# Designing a helical minibinder against a Nitrospirota response regulator

A proline sits exposed on a helix of the target, a response regulator from Nitrospirota, amid nonpolar side chains flanked by glutamates. The starting design, a 64-residue minibinder, lays two helices across this patch. All structures and binding effects described here are computed; none is measured in a laboratory.

Target sequence: MKKILIADDEVPIRLLIHSTLESEEYHIIESENGPDTVAKCLEERPDLLILDLMMPGISGEEVCKKVRSDLRTKAIPIIILTGRGKLSENEAKSFDANVYLTKPFSPLELLDCVSKILTRKK

Starting binder sequence: SKRKERIVEKLKRIIKRLIKWRRKNYRKYKEKGGPSPEEIRQLIRLFELINDLIDELEELIKEL

Predicted starting complex, target first:
């Protein structure tokens, strides 16, 4: 069973993501702020982080940097949710994220991204 | 197709959950004797988001 951490401060967005990914294959964990997201990455060691850049506390950018700087969490795949063309390609590369989705995103698009990331073998 | 039907059912379930959550939040403020002016502004923004999400999902269902 794969563990997915959803980090977004807006309850309707988390409900959308949670309900989209709901299946017997995934165990879903939620967070609503940056510090909690970092803590849960360390505690739960999720197989995937879905991360909103615009959360209270530390930014999603800082969360991504913290996750990538720690040996325990640096390998966690990250899908970044961003608003209205907020990132250039150069900024995206600096975060070492696996996928970027622009809000509002299609649930079908999210399902495809998550499946591709979690079924990839190393 | 059956795959298309399963996707439509999932989208309809998401819509129902968003509506249910919206209703719970409305009741929460009624039980407290109504929202403050700042809570009213936040509630309007939140309901606008929920309504936009529902509209987008309904449009997606029409395309399937």
């Amino acid at each position: 069973m794969k563990k997915i951490l959803i980090a977004d401060d807006e309850v309707p967005i988390r409900l959308l993501i949670h309900s989209t990914l709901e299946s017997e294959e995934y165990h879903i964990i939620e967070s609503e702020n940056g510090p909690d997201t970092v803590a849960k990455c360390l505690e739960e060691r999720p197989d995937l982080l879905i991360l909103d850049l615009m959360m209270p506390g530390i930014s999603g950018e800082e969360v991504c940097k913290k996750v990538r700087s720690d040996l325990r969490t640096k390998a966690i795949p990250i899908i970044i949710l961003t608003g209205r063309g907020k990132l250039s390609e150069n900024e995206a590369k600096s975060f070492d994220a696996n996928v970027y989705l622009t809000k509002p995103f299609s649930p079908l698009e999210l399902l495809d991204c998550v499946s591709k990331i979690l079924t990839r073998k190393k | 197709s059956k795959r298309k039907e399963r996707i439509v059912e999932k989208l309809k379930r998401i819509i129902k959950r968003l509506i249910k959550w919206r209703r719970k939040n409305y009741r929460k403020y009624k039980e407290k004797g109504g929202p403050s002016p700042e809570e009213i502004r936040q509630l309007i923004r939140l309901f606008e988001l929920i309504n936009d999400l529902i509209d987008e999902l309904e449009e997606l269902i029409k395309e399937l």

That proline is the target's Pro12, and both binder helices touch it. Each mutant is made from the best design so far and compared with it.

## Mutant 1: L18F

Does L18F represent an improvement in binding to the target?

Prediction: No, a large regression. Leu18, in the binder's first helix, rests against the target's Pro12 and Leu15. With phenylalanine there, no reliable bound arrangement emerges. The larger, rigid ring may fit this spot poorly.

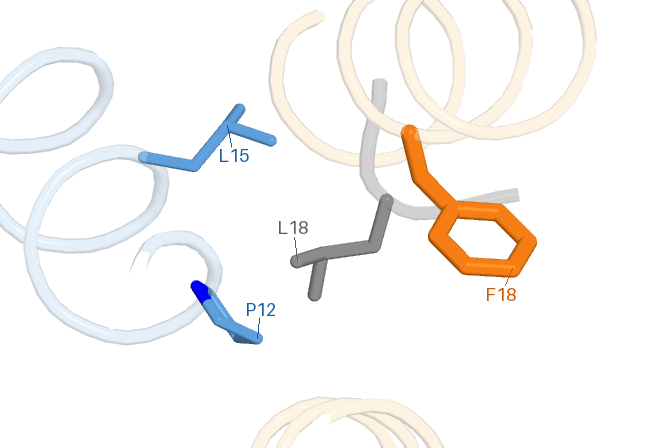
L18F beside the target's Pro12 and Leu15, with the old side chain gray, the new one orange and target residues blue. In every panel, a dashed line is a polar contact in that particular model; the discussion ignores those that don't recur across predictions.

## Mutant 2: K10F

Does K10F leave binding better or worse?

Prediction: Far worse. Lys10, in the binder's first helix, touches the target's Thr20 and hydrogen-bonds to the backbone of Thr20 and Glu22. A phenylalanine side chain cannot make those bonds, which may matter in this starting design, and the mutant's placement is uncertain.

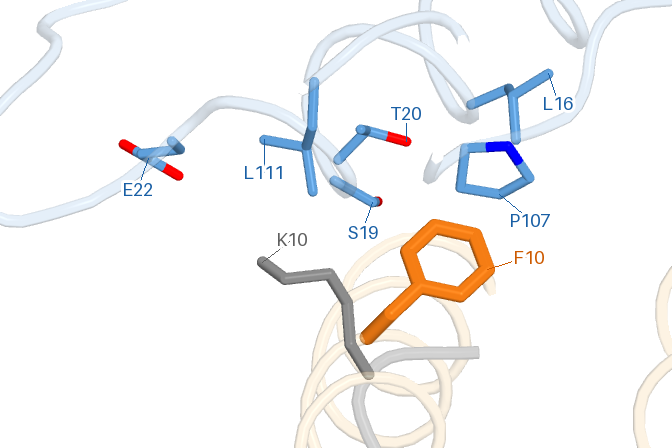
K10F near the target's Ser19, Thr20, Glu22 and Pro107.

## Mutant 3: I14V

Would you keep I14V or drop it?

Prediction: Drop it; binding suffers greatly. Ile14, in the binder's first helix, nestles among the target's Leu16, Ser19 and Thr20. Valine is one carbon smaller and may leave a gap, though no dependable complex is available to confirm that.

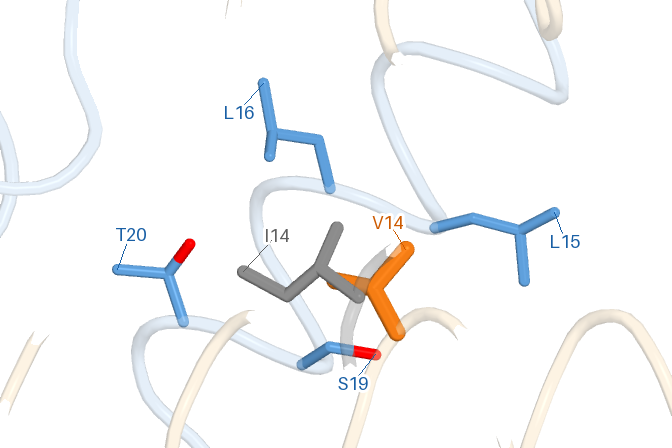
I14V among the target's Leu15, Leu16, Ser19 and Thr20.

## Mutant 4: I14M

Does I14M improve binding?

Prediction: No, it makes binding much worse. Methionine keeps the binder's position 14 nonpolar, but is longer and unbranched, and the mutant finds no convincing fit. Taken with valine, this suggests that the surface around the target's Leu16 selects for shape as well as hydrophobicity.

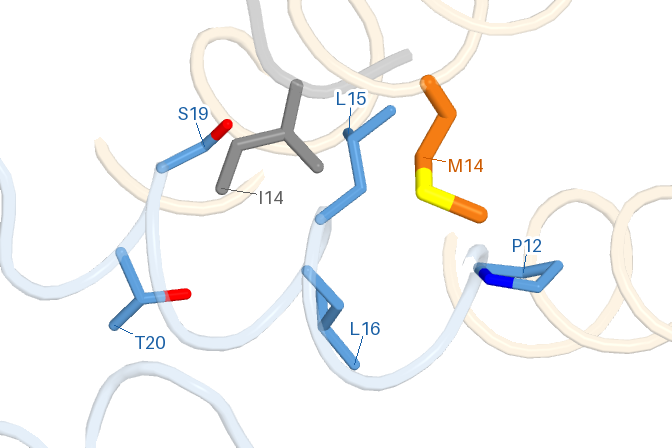
I14M, laid onto the earlier design's pose, near the target's Leu16, Ser19 and Thr20.

## Mutant 5: L57Y

Is L57Y an improvement?

Prediction: No, a regression. Leu57, in the binder's second helix, spans the target's Leu16 and Pro107. Tyrosine leaves the binding geometry in doubt, perhaps because its bulk and hydroxyl are awkward between two nonpolar neighbours.

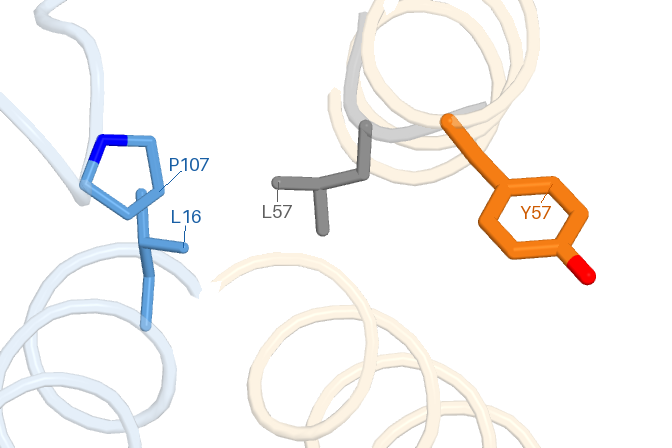
L57Y, laid onto the earlier design's pose, beside the target's Leu16 and Pro107.

## Mutant 6: E56P

Is binding better or worse with E56P?

Prediction: Much worse. Glu56, in the binder's second helix, leans on Pro104 in a target loop, whereas the mutant cannot be placed reliably. Proline lacks the backbone hydrogen that helical bonding needs, so it probably distorts the helix.

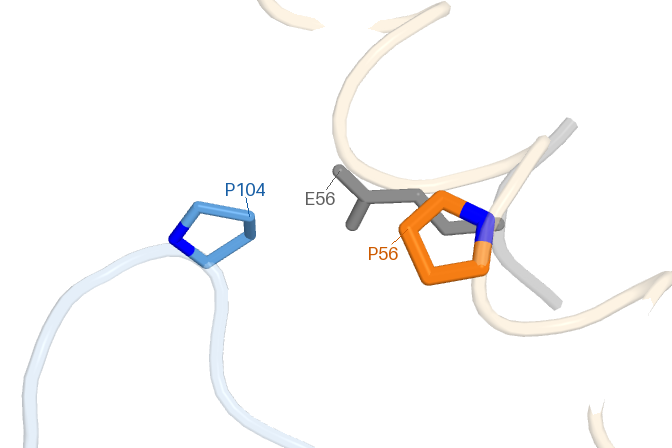
E56P next to the target's Pro104.

## Mutant 7: E56F

Should E56F be kept or dropped?

Prediction: Keep it; binding improves. Where glutamate touches only the target's Pro104, the binder's Phe56 also reaches the target's Phe105 and Ser106. A nonpolar side chain plausibly covers this loop better than a charged one.

Elsewhere, binder Lys10 gains a hydrogen bond to the backbone of target Ser19, binder Ile14 reaches target Pro107, and binder Leu60 shifts from target Leu108 to Ser106. E56F is carried forward.

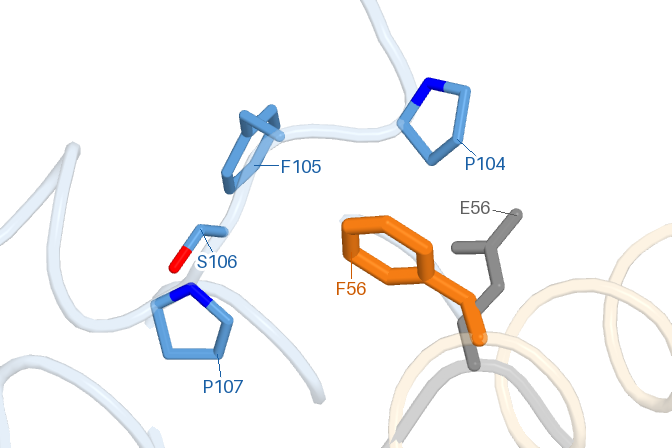
E56F alongside the target's Pro104, Phe105, Ser106 and Pro107.

## Mutant 8: I14H

Does I14H strengthen binding?

Prediction: No, it weakens binding sharply. The binder's Ile14 now contacts the target's Leu16, Ser19, Thr20 and Pro107. Histidine yields no trustworthy complex. Its flat, polar ring is presumably a poor substitute for a branched hydrocarbon.

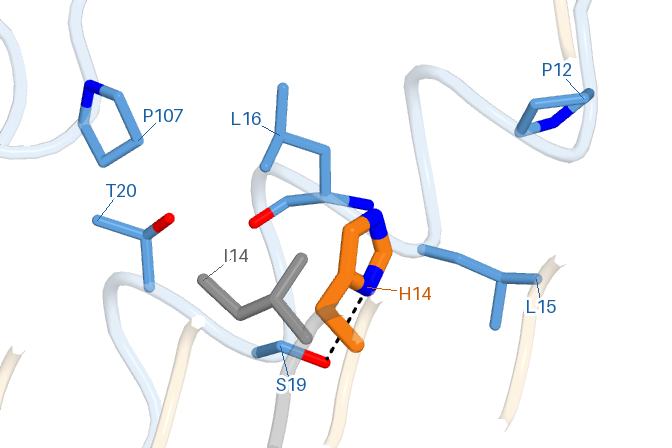
I14H among the target's Leu16, Ser19, Thr20 and Pro107.

## Mutant 9: L18F

With Phe56 in the binder, does L18F represent an improvement?

Prediction: No, a regression. The ring keeps leucine's contacts with the target's Pro12 and Leu15 and adds Leu16. However, binder Ile14 loses target Pro107, and binder Arg45 loses its salt bridge to target Glu10. The extra bulk may nudge the rest of the interface out of place.

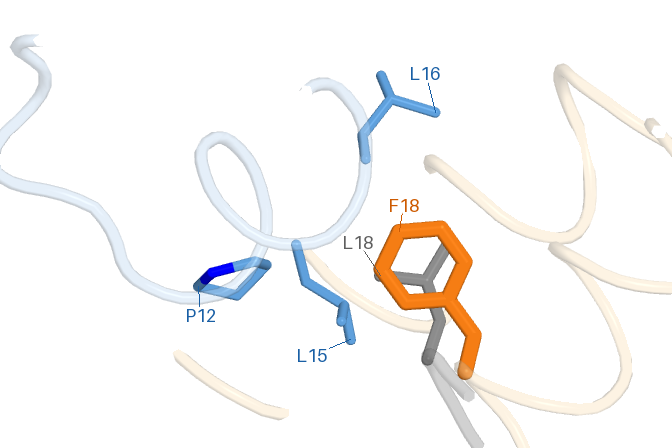
L18F against the target's Pro12, Leu15 and Leu16.

## Mutant 10: L49F

Does the L49F mutant bind better or worse than the best design so far?

Prediction: Worse. Leu49, in the binder's second helix, meets the target's Glu10, Pro12 and Ile13, as does phenylalanine. Meanwhile, binder Lys10 loses its bond to target Ser19, and binder Arg45 its salt bridge to target Glu10. The ring seems to disturb the fit without gaining a partner.

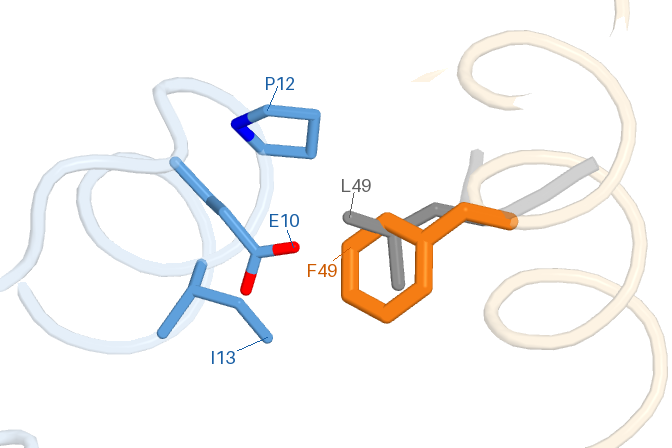
L49F beside the target's Glu10, Pro12 and Ile13.

## Mutant 11: F56M

Would you keep F56M or drop it?

Prediction: Keep it; binding improves. Methionine retains the target's Phe105 and Ser106 but gives up Pro104. Binder Lys10 gains a hydrogen bond to the backbone of target Glu22, while binder Ile14 loses target Pro107. A flexible side chain may settle against the loop more easily than a ring.

The salt bridge from binder Arg45 to target Glu10 disappears here too, so its loss alone is unlikely to explain the previous two results. Met56 is carried forward in the binder.

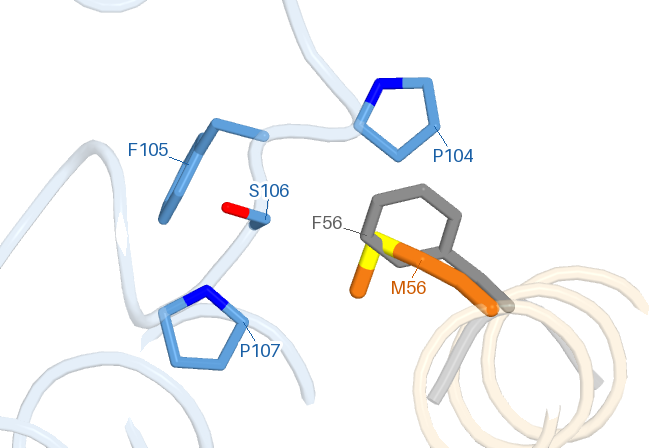
F56M alongside the target's Pro104, Phe105, Ser106 and Pro107.

## Mutant 12: R17H

Does R17H improve binding?

Prediction: No, it makes binding far worse. Arg17, in the binder's first helix, lies against the target's Leu15, hydrogen-bonds to its Ser19 and forms a salt bridge with its Glu22. Histidine preserves only the hydrogen bond, probably because it is shorter and mostly uncharged.

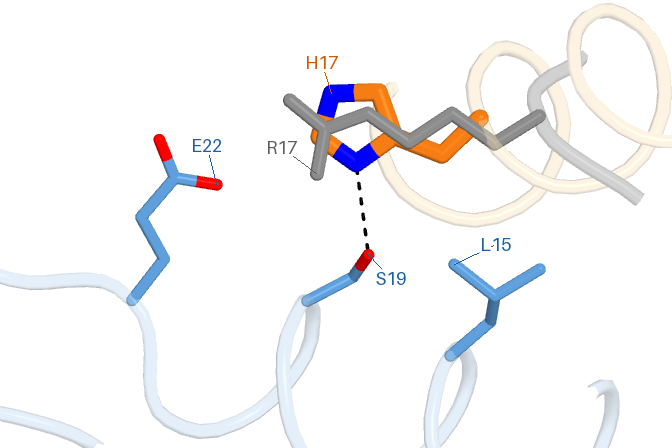
R17H near the target's Leu15, Ser19 and Glu22.

## Mutant 13: M56Y

Is M56Y an improvement on the best design so far?

Prediction: No, a regression. Tyrosine keeps the target's Phe105 and Ser106, adds Pro104 and hydrogen-bonds to the Ser106 backbone. Binder Lys10 picks up target Leu111 but loses its bond to target Glu22. The contacts do not readily explain the decline, although both rings tried here fare worse than methionine.

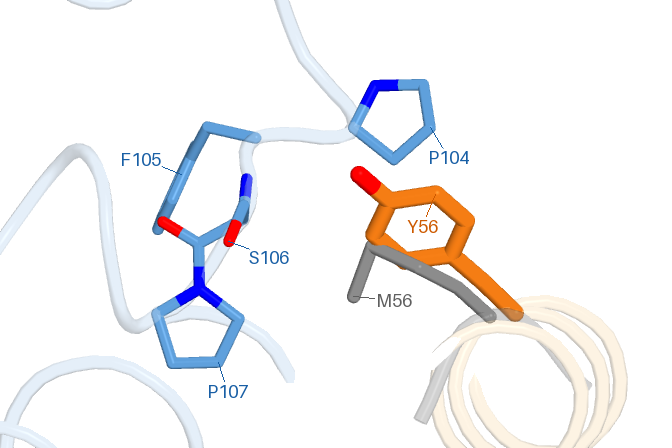
M56Y alongside the target's Pro104, Phe105, Ser106 and Pro107.

## Mutant 14: W21F

Does W21F leave binding better or worse?

Prediction: Better. At this stage Trp21, in the binder's first helix, covers the target's Val11 and Pro12, and phenylalanine covers the same pair. The smaller ring may sit more comfortably on these nonpolar residues, but the unchanged contacts offer no explanation. W21F is carried forward.

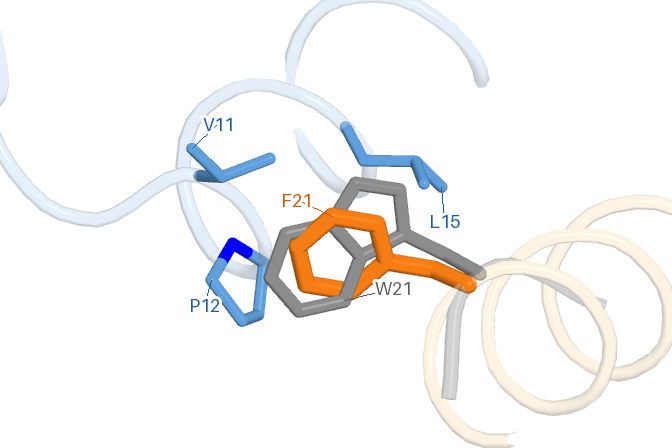
W21F beside the target's Val11, Pro12 and Leu15.

## Mutant 15: K10F

With Phe21 and Met56 in the binder, would you keep K10F or drop it?

Prediction: Either way; binding is about the same. Phenylalanine gives up lysine's hydrogen bonds to the backbone of the target's Thr20 and Glu22, still touches Thr20, and reaches the target's Pro107, Leu108 and Leu111. Binder Ile14 trades target Leu16 for Pro107, and binder Leu18 loses target Pro12. The binder's Phe21 and Leu53 gain the target's Leu15 and Leu16, respectively.

New packing may offset the lost bonds. Since the same change fares very badly in the starting design, its effect appears to depend on the rest of the binder. Lysine stays.

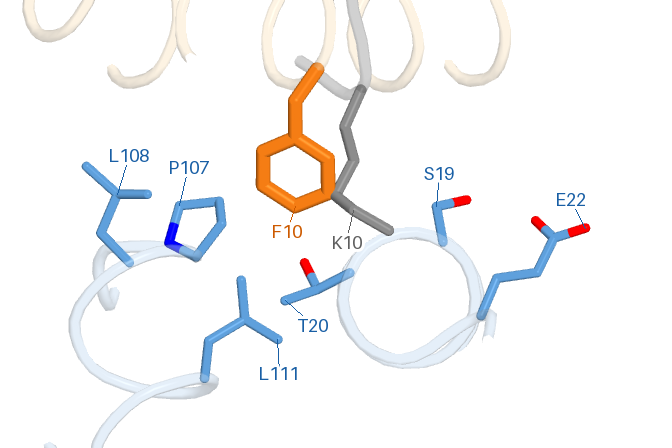
K10F near the target's Thr20, Glu22, Pro107, Leu108 and Leu111.

## Mutant 16: I50S

Does I50S improve binding to the target?

Prediction: No, it makes binding much worse. Ile50, in the binder's second helix, presses against the target's Pro12, which serine only grazes. A small polar side chain probably leaves the proline poorly covered, and may also weaken the helix.

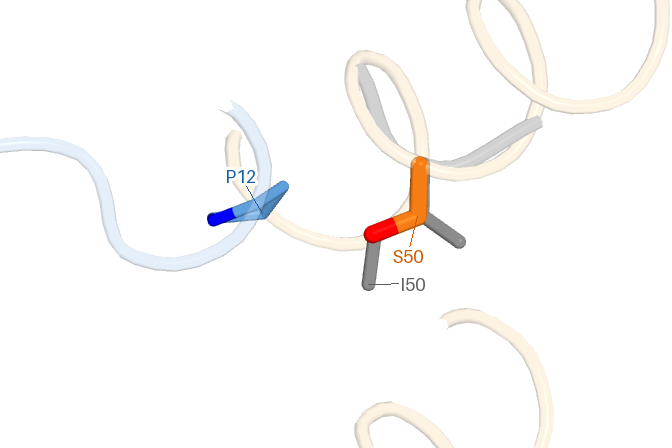
I50S next to the target's Pro12.

## Which design comes out best?

Mutant 14 is the best overall. It differs from the starting design by W21F and E56M, and is predicted to bind far better, with a confidently modelled interface.

Final binder sequence: SKRKERIVEKLKRIIKRLIKFRRKNYRKYKEKGGPSPEEIRQLIRLFELINDLIDMLEELIKEL

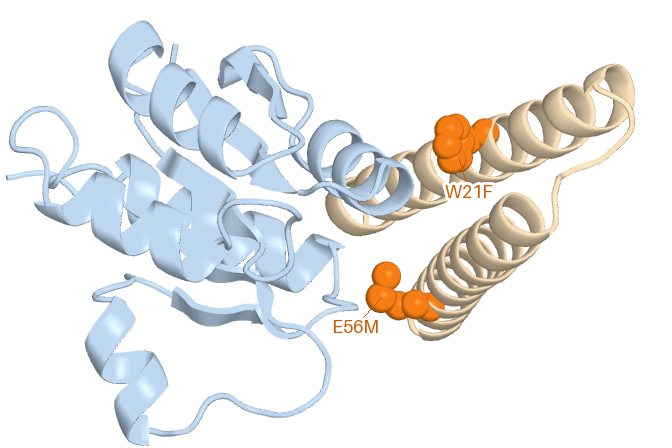
The whole final complex, with the target pale blue, the binder pale orange and the side chains changed by W21F and E56M as orange spheres.

## What does this target want from a binder?

The predictions favor closely fitted nonpolar cover around the target's Pro12, supplied by the binder's Leu18, Phe21, Leu46, Leu49, Ile50 and Leu53. Of these, Leu46 and Leu53 are untested, and phenylalanine is preferred to tryptophan at 21. The binder's Ile14 and Leu57 extend the cover over target Leu16, while flexible methionine is the best option tried at binder position 56, facing target Phe105 and Ser106.

Near the target's Ser19 and Glu22, the predictions favor long, positive side chains, especially the binder's Arg17. Binder Arg13 also pairs with target Glu22 in the final model, and binder Lys10 bonds to the target backbone, though phenylalanine matches it in that design.

In the binder, the predictions argue against aromatic rings at 18, 49 and 57, valine, methionine or histidine at 14, histidine at 17, serine at 50 and proline at 56. They favor side chains that fit the surface, and touching more of the target is no guarantee of better predicted binding.